The starting design was an 85-residue helical minibinder that lay against its target, a dinitrogenase iron-molybdenum cofactor biosynthesis domain-containing protein from Eubacteriales, mainly through its first helix. Nothing here was measured in an experiment: structures and binding effects alike were computational predictions.

Target sequence: MIYRIAIGTSDRVNITEHFGKCNRFHILDISQENDSITFVEERTTSHNETCTSHEEAVILDKINALKDCQLVLVKQIGGWSEKQLVHNGIVPLQQQGSINQALIKIKHFYKKHQFREAI

Starting binder sequence: MTPALRGAVKIFKAVLFMLKIALETGNKDKGFLKRLVQKSKEALESLNKAEAEENAGPEPVTPEEKKAIQKLKDRMAAILKALLN

Backbone model:
Amino acid sequence: MIYRIAIGTSDRVNITEHFGKCNRFHILDISQENDSITFVEERTTSHNETCTSHEEAVILDKINALKDCQLVLVKQIGGWSEKQLVHNGIVPLQQQGSINQALIKIKHFYKKHQFREAI
Amino acid sequence: MTPALRGAVKIFKAVLFMLKIALETGNKDKGFLKRLVQKSKEALESLNKAEAEENAGPEPVTPEEKKAIQKLKDRMAAILKALLN
């Protein structure tokens, strides 16, 4: 009855980040019951501490850090990262502009499609 | 539900969400739709496998869980039919 959204944003107003480059996500919870939005945290994903780190390993670590989320909202995302998010049951949403406008659309979409199955 | 079935349901819901977005926006890009259809087939196969494995185990899927899973499958089928028409 609550869904968690990770947002790639540098200004907390707009969706500004590329998924692969973003190391800090704005985490929100939305109630399906009353549409209330709760700020959870600014979540830092692990950063590359070695010069030889494989890009795929960094992306997989980032996805693992977001496993509690149902949605990831970013300005840009590569096809491989999109596939890996879906393989982890996380919906990748590529959007530009206002976070608030995107959240309105997401809330409406959840109500319309009744994602409230017991499972 | 086992962790395997719960994971398969989560992935199925993610693909279903993407299908519903494609339907709502009227996306006609053939490459995108082809990839989405493939993801849907894979998600359905994984869900069916996880359901069958749980039913073969000590605690089978409950009638309520079976009904909910079937609703998800029916929604996916309906959206795929609408997208490919």
């Amino acid at each position: 009855m609550i869904y968690r959204i990770a947002i790639g944003t540098s200004d907390r107003v707009n969706i500004t980040e590329h998924f692969g480059k973003c190391n800090r996500f704005h985490i929100l919870d939305i109630s399906q019951e009353n549409d209330s939005i709760t700020f959870v945290e600014e979540r830092t994903t692990s950063h590359n501490e070695t010069c030889t780190s494989h890009e795929e390993a960094v992306i997989l670590d980032k996805i693992n850090a977001l496993k509690d989320c149902q949605l990831v909202l970013v300005k840009q995302i590569g096809g491989w990262s999109e596939k890996q998010l879906v393989h982890n049951g996380i919906v990748p949403l590529q959007q530009q502009g206002s976070i608030n406008q995107a959240l309105i659309k997401i809330k409406h979409f959840y109500k319309k499609h009744q994602f409230r199955e017991a499972i | 539900m086992t962790p395997a079935l719960r994971g398969a349901v989560k992935i199925f819901k993610a693909v279903l969400f993407m299908l519903k977005i494609a339907l709502e926006t009227g996306n006609k890009d053939k490459g995108f739709l082809k990839r989405l259809v493939q993801k849907s087939k894979e998600a359905l196969e994984s869900l069916n496998k996880a359901e069958a494995e749980e039913n073969a185990g000590p605690e089978p899927v409950t009638p309520e869980e079976k009904k909910a899973i079937q609703k998800l499958k029916d929604r996916m089928a309906a959206i795929l039919k609408a997208l490919l028409n």

Along that helix, binder Phe17 sat among the target's Leu71, Val91, Phe109, Tyr110 and Phe115. To one side, binder Ile11, Ala14 and Met18 faced the target stretch from Val86 to Gly89; to the other, Lys20, Ile21 and Glu24 gathered around target Phe109. The third helix met the target's tail, from Gln114 to Ile119. Each round made replacements in the working design, meaning the best binder so far, and was judged against it.

The first round made p.Ile11Met and p.Glu24Asp. Ile11 had touched target His87, while Glu24 had lain against Phe109, with a salt bridge to Lys112 and a hydrogen bond to His113. The predicted effect was strongly positive, and both replacements were kept. Met11 still touched His87, and Asp24 retained Phe109 and the salt bridge but dropped the hydrogen bond. These contacts did not explain the gain or show which replacement supplied it.

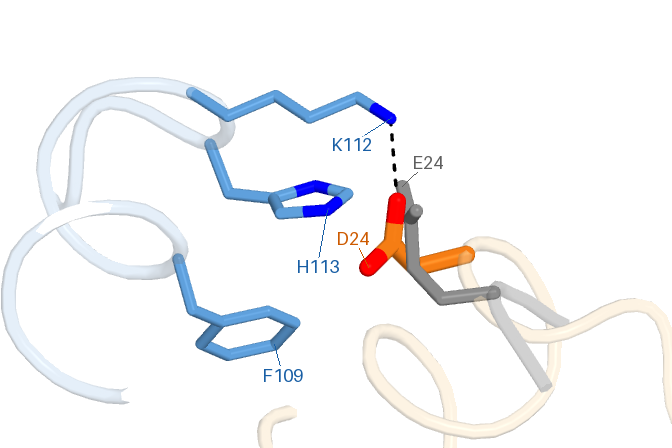
The p.Glu24Asp replacement beside target Phe109, Lys112 and His113, with the old side chain gray, the new one orange and target residues blue. The close-ups each come from a single predicted structure, whose polar contacts are dashed; the description keeps to bonds found in a majority of the models.

Round two combined p.Lys13Glu with p.Ala22Tyr. Lys13 had touched target Glu117 and hydrogen-bonded to the backbone of Ile119; Ala22 had no steady partner. This variant was a far poorer predicted binder and was discarded. It could not be placed reliably on the target. Repulsion between Glu13 and target Glu117 was one plausible cause, although the tyrosine may have contributed.

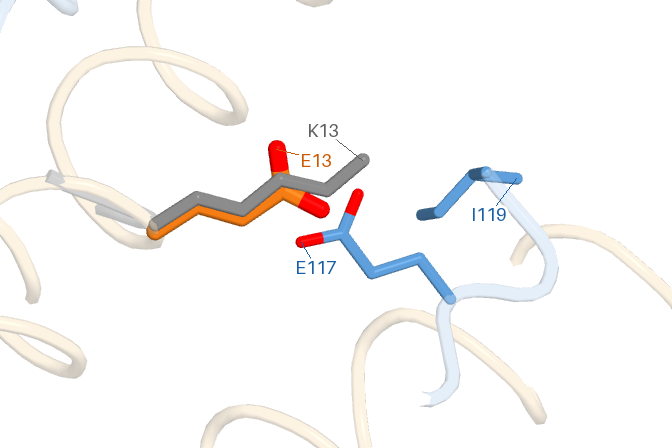
The p.Lys13Glu replacement, overlaid on the earlier pose, near target Glu117 and Ile119.

Next came p.Val9Glu and p.Ile21Pro, at residues that had contacted target Ile119 and Phe109, respectively. The predicted effect was severely negative, so neither was retained. No dependable binding arrangement emerged. Proline probably disrupted the first helix, since it lacks a backbone hydrogen-bond donor, and glutamate may have suited its nonpolar neighbor badly.

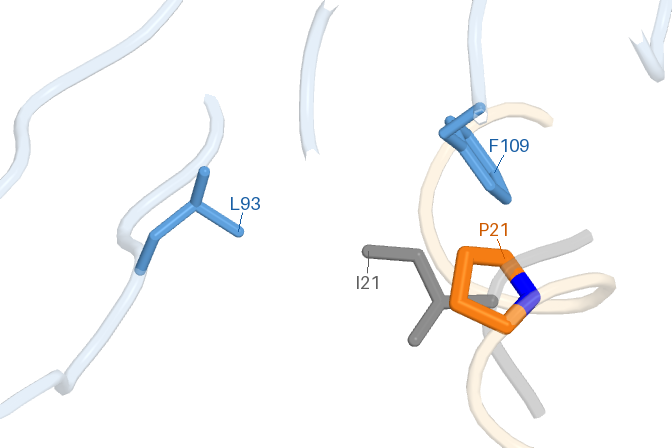
The p.Ile21Pro replacement, overlaid on the earlier pose, near target Leu93 and Phe109.

In round four, p.Lys20Gln accompanied p.Ile21Arg. Lys20 had rested against target Phe109, His113 and Phe115, and Ile21 against Phe109. The result, a better predicted binder, became the working design. Gln20 kept the same neighbors, and Arg21 reached Leu93 as well. Binder Lys10 and Arg75 gained hydrogen bonds to the backbones of target Cys69 and His113, respectively, while Asp24 lost its salt bridge. Arginine's longer reach may have helped, but the two replacements could not be separated.

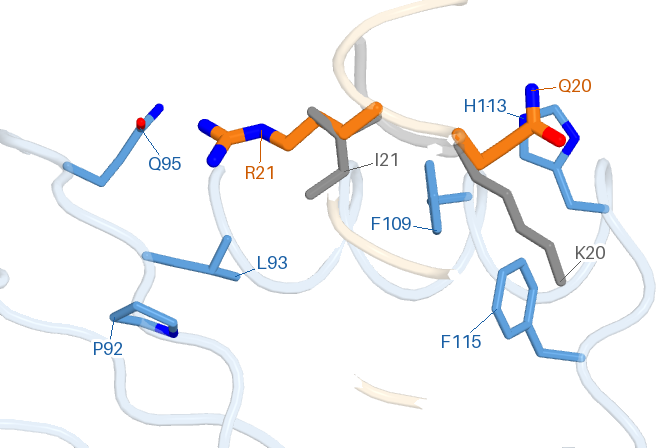
The p.Lys20Gln and p.Ile21Arg replacements with target Leu93, Phe109, His113 and Phe115.

Round five tried p.Ala14Leu and p.Met18Phe, where alanine had sat against target Gly89 and methionine against Val86. The pair made a much poorer predicted binder and was dropped. Its position on the target was uncertain. Crowding seemed likely, since an alanine facing glycine lies close to the opposing backbone, and phenylalanine is less pliable than methionine.

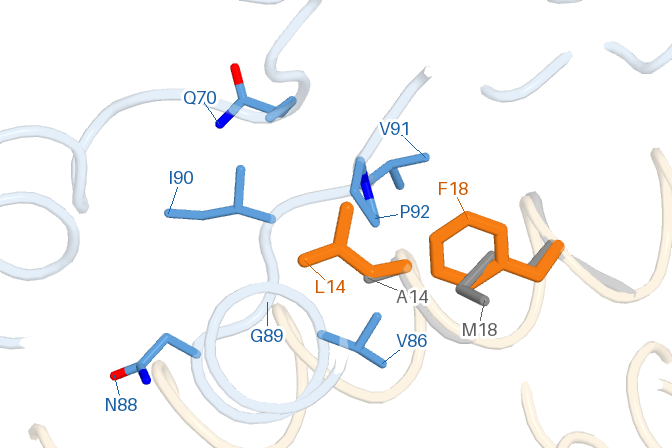
The p.Ala14Leu and p.Met18Phe replacements, overlaid on the earlier pose, near target Val86, Gly89 and Val91.

The sixth round introduced p.Met1Val and p.Met11Tyr. Met1, ahead of the first helix, had touched target Ile119, and Met11 had touched His87. Here the predicted effect was negative, leaving the working design unchanged. Val1 kept its contact and Tyr11 added Val86, but binder Lys10 and Lys13 lost their hydrogen bonds to target Cys69 and Ile119. Accommodating the ring may have shifted the helix.

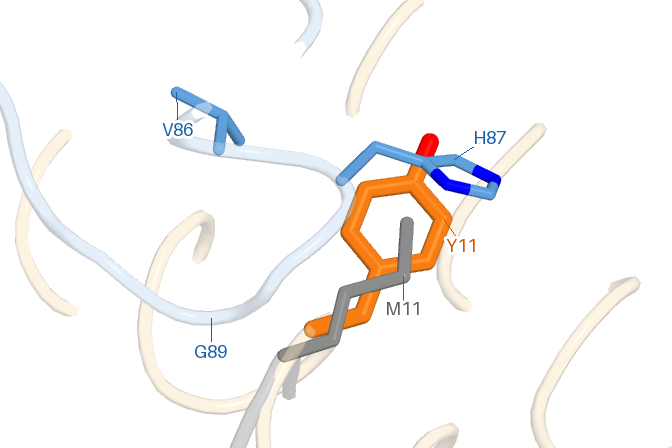
The p.Met11Tyr replacement beside target Val86, His87 and Gly89.

Round seven paired p.Arg21Val with p.Ala68Tyr. Arg21 had spanned target Leu93 and Phe109, and Ala68, on the third helix, had met Ile119. A poorer predicted binder resulted and was set aside. Val21 reached only Phe109. Tyr68 still touched Ile119, but binder Val9 lost its contact with that residue and Lys13 its hydrogen bond. Shorter reach at 21 or a displaced target tail could each have been responsible.

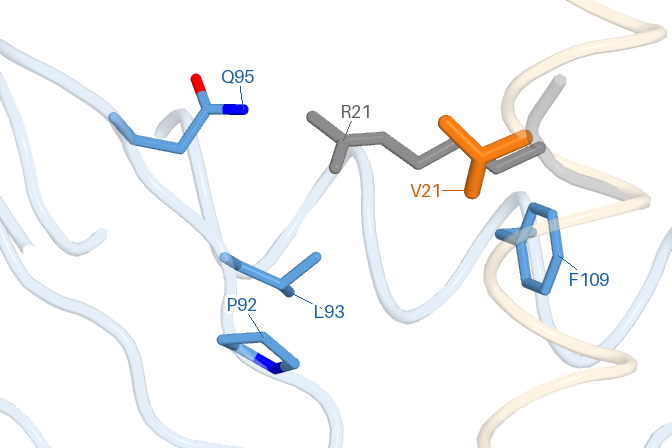
The p.Arg21Val replacement near target Pro92, Leu93, Gln95 and Phe109.

Then came p.Phe17Met and p.Asp24His. Phe17 had nestled among target Leu71, Val91, Phe109 and Tyr110, and Asp24 by then hydrogen-bonded to His113. The predicted effect was strongly negative, and both were rejected. Met17 lost Leu71 and picked up Phe115, while His24 exchanged the His113 bond for contact with Phe109. Methionine probably filled the hydrophobic pocket less well than a ring, though the lost bond may also have mattered.

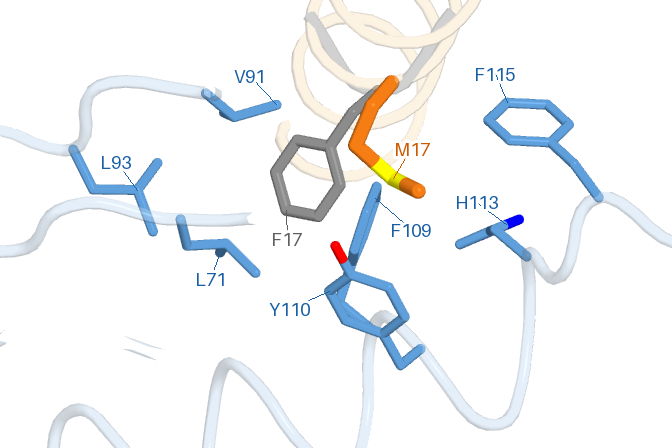
The p.Phe17Met replacement among target Leu71, Val91, Phe109, Tyr110 and Phe115.

Round nine made p.Gln20Val and p.Arg21Met. Gln20 had contacted target Phe109, His113 and Phe115, and Arg21 had contacted Leu93 and Phe109. The variant was a poorer predicted binder and went no further. Both new side chains kept those partners, and Asp24 regained its salt bridge, but binder Lys10 lost its hold on target Cys69 and Gly89. Perhaps this edge of the interface suited side chains with polar tips that could face water.

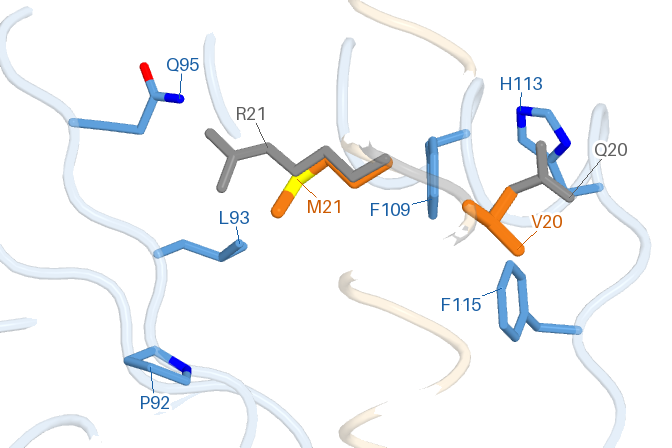
The p.Gln20Val and p.Arg21Met replacements with target Leu93, Phe109, His113 and Phe115.

In round ten, p.Gln20Val was combined with p.Ala68Tyr, changing the glutamine beside target Phe109, His113 and Phe115 and the alanine beside Ile119. With a negative predicted effect, the pair was not adopted. Val20 kept its neighbors, whereas Tyr68 met Ala118 instead. The Val9 contact and Lys13 hydrogen bond to target Ile119 disappeared again, suggesting that tyrosine disturbed the tail. Asp24 also traded its His113 bond for the Lys112 salt bridge.

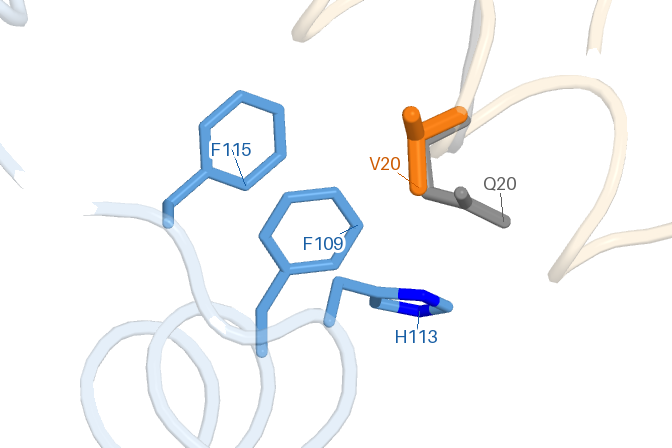
The p.Gln20Val replacement against target Phe109, His113 and Phe115.

Round eleven brought p.Gln20Met and p.Arg75Val. Gln20 had faced the same aromatic cluster, while Arg75 had touched target Phe115 and hydrogen-bonded to the backbone of His113. The predicted effect was negative, and the working design stood. Met20 preserved the local contacts, Val75 had no lasting ones, and binder Lys10 lost target Cys69 and Gly89. The cost could have come from these losses or from removing glutamine's polar tip.

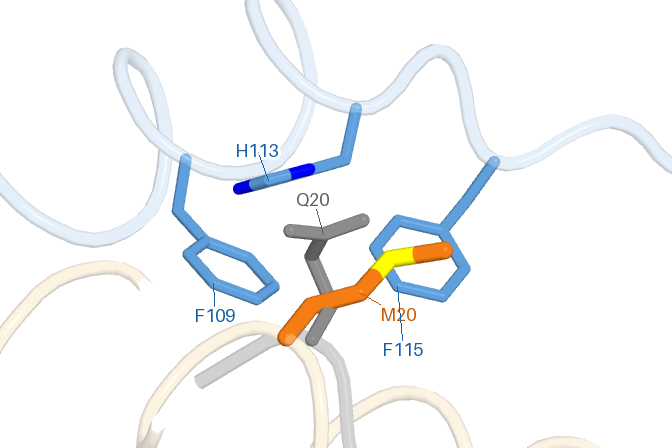
The p.Gln20Met replacement beside target Phe109, His113 and Phe115.

The twelfth round restored a starting residue through p.Gln20Lys and added p.Ala68Val. The outgoing glutamine had touched the aromatic cluster, and the alanine target Ile119. This gave a poorer predicted binder, which was not kept. Both positions held their contacts; Asp24 recovered its salt bridge, and Arg75 lost its backbone hydrogen bond. Lysine's charge or valine's bulk may have been unfavorable, and the salt bridge evidently did not compensate.

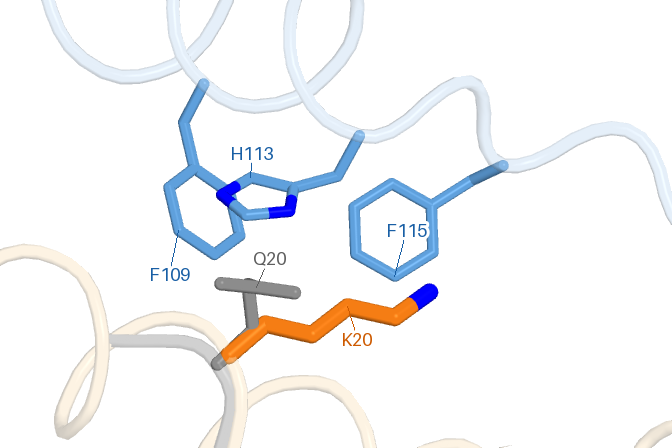
The p.Gln20Lys replacement near target Phe109, His113 and Phe115.

Round thirteen tested p.Val9Leu and p.Met18Trp, where valine had met target Ile119 and methionine Val86. The predicted effect was large and negative, so both were discarded. Leu9 still touched Ile119, and Trp18 touched Glu82 as well as Val86. The contacts offered no clear explanation, although this round and the fifth together suggested that an aromatic ring fitted poorly at 18.

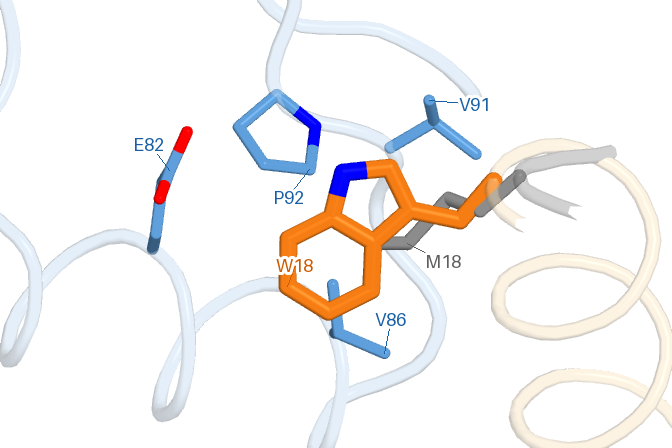
The p.Met18Trp replacement with target Glu82, Val86, Val91 and Pro92.

For round fourteen, the replacements were p.Phe17Lys and p.Asp24Asn. Phe17 had occupied the hydrophobic pocket, and Asp24 had bonded to target His113. The variant was a far poorer predicted binder and was rejected. No trustworthy pose was found. The likeliest reason was the cost of burying a charge among nonpolar side chains, though asparagine's share remained unknown.

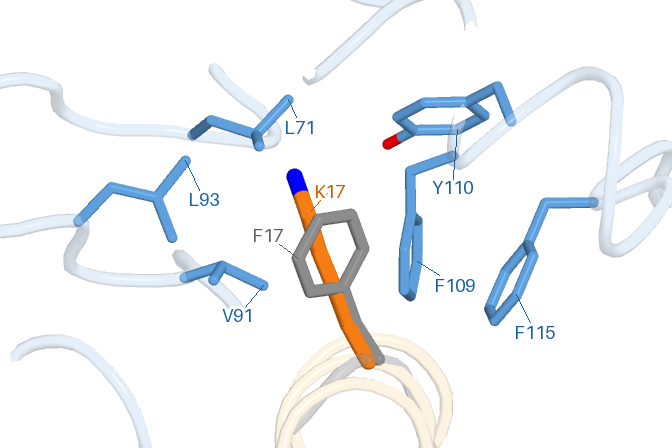
The p.Phe17Lys replacement, overlaid on the earlier pose, among target Leu71, Val91, Phe109 and Tyr110.

Round fifteen joined p.Arg21Asn to p.Ala68Met. Arginine had lain across target Leu93 and Phe109, and alanine against Ile119. Their predicted effect was negative, and neither carried forward. Asn21 only grazed Phe109, Met68 just brushed Ala118, and binder Val9 lost Ile119. This fitted a preference for length at 21 and a small residue at 68.

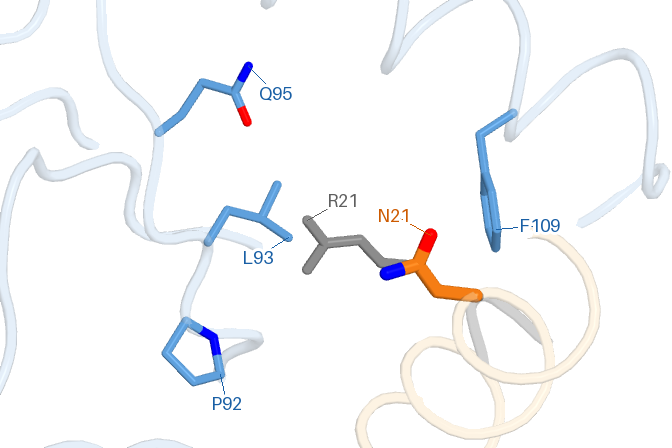
The p.Arg21Asn replacement near target Pro92, Leu93, Gln95 and Phe109.

In round sixteen, p.Ala14Ile came with p.Leu16Val. Ala14 had faced target Gly89, and Leu16 had only skimmed Phe115. The outcome was a much poorer predicted binder, so the working design stayed. Ile14 contacted Val86, Gly89, Ile90 and Val91, and Val16 settled against Phe115, yet binder Lys10 lost its hydrogen bonds to the backbone of target Lys67 and Cys69. The added contacts at 14 may have reflected crowding that shifted the helix.

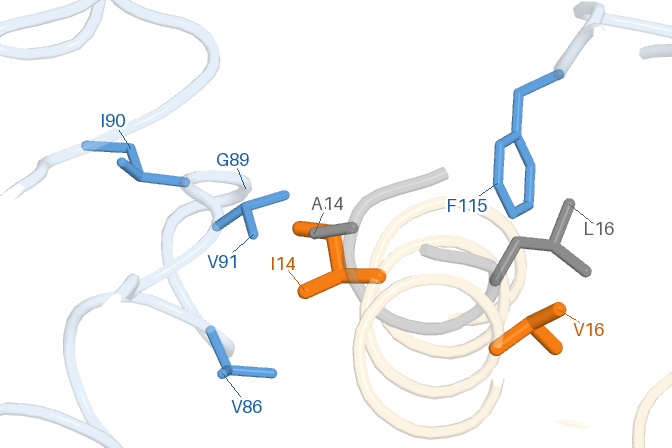
The p.Ala14Ile and p.Leu16Val replacements with target Val86, Gly89, Ile90, Val91 and Phe115.

Round seventeen made p.Arg21Lys and p.Lys39Tyr. Arg21 had covered target Leu93 and Phe109, while Lys39, on the second helix, had scarcely reached Val86. The predicted effect was positive, and both entered the working design. Lys21 kept arginine's partners. Tyr39 lay against Glu82, Lys83 and Val86 and hydrogen-bonded to Glu82, which also gained a salt bridge from binder Arg35. Met11 added target Val86, and Met18 added Pro92. Engaging the second helix plausibly explained the gain, though tyrosine was not tested alone.

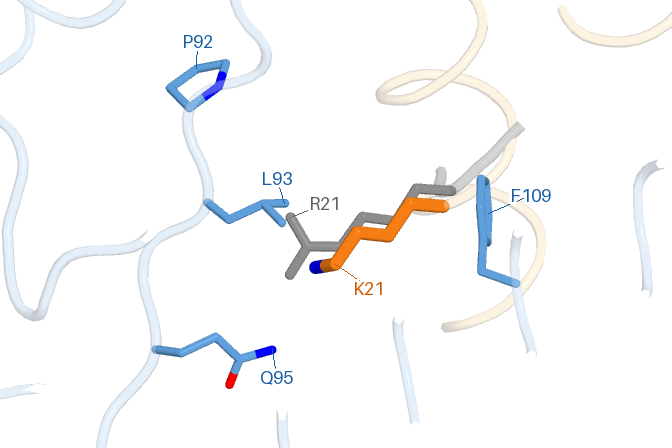
The p.Arg21Lys replacement beside target Pro92, Leu93, Gln95 and Phe109.

Round eighteen tried p.Met11Val and p.Arg75Ser. Met11 had touched target Val86 and His87; Arg75 had touched Phe115 and bonded to the backbone of His113. The predicted effect was roughly neutral, and the working design was retained. Val11 contacted Gly89 instead, Ser75 found no steady partner, and binder Leu72 lost target Glu117. Unless the replacements offset each other, neither old side chain seemed essential, which cautioned against blaming round eleven on arginine's removal alone.

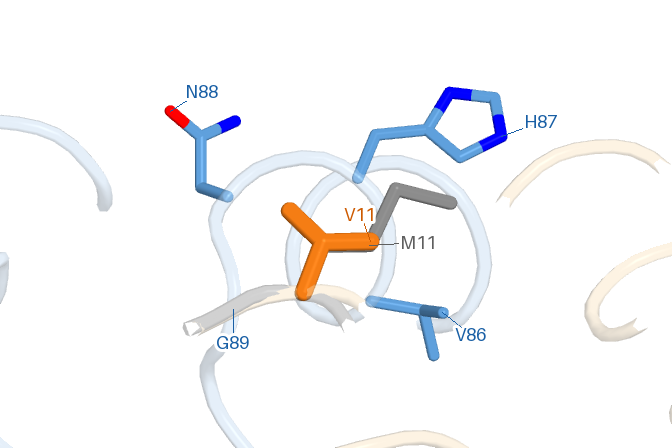
The p.Met11Val replacement near target Val86, His87, Asn88 and Gly89.

The best design overall came from round seventeen. It carried p.Ile11Met, p.Lys20Gln, p.Ile21Lys, p.Glu24Asp and p.Lys39Tyr, and was a far better predicted binder than the start, with a confidently modelled interface.

Final binder sequence: MTPALRGAVKMFKAVLFMLQKALDTGNKDKGFLKRLVQYSKEALESLNKAEAEENAGPEPVTPEEKKAIQKLKDRMAAILKALLN

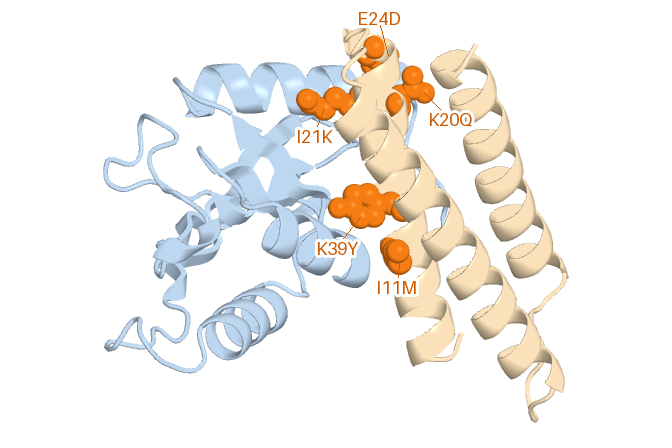
The final complex, with the target pale blue, the binder pale orange and side chains that differ from the start as orange spheres.

Because replacements always came in pairs, the preferences of single positions remained inferences. At the center, the predictions favored binder Phe17 in the pocket formed by target Leu71, Val91, Phe109 and Tyr110, flanked by a small Ala14 against Gly89 and a flexible Met18 against Val86 and Pro92. Around target Phe109, they favored glutamine at 20, a long, positively charged lysine or arginine at 21 reaching Leu93, and aspartate at 24 near His113. They also favored a second helix that met target Glu82 through Tyr39 and Arg35, with Lys10 and Lys13 bonded to the target's backbone and a small Ala68 leaving room for its tail. Binder positions 11 and 75 appeared more forgiving.

The predictions disfavored variants with added bulk at binder positions 14, 18 or 68, a missing ring at 17, acids at 9 or 13, nonpolar residues at 20, or proline or a short side chain at 21. Neither extra contacts nor a restored salt bridge to target Lys112 was enough to guarantee a better predicted binder.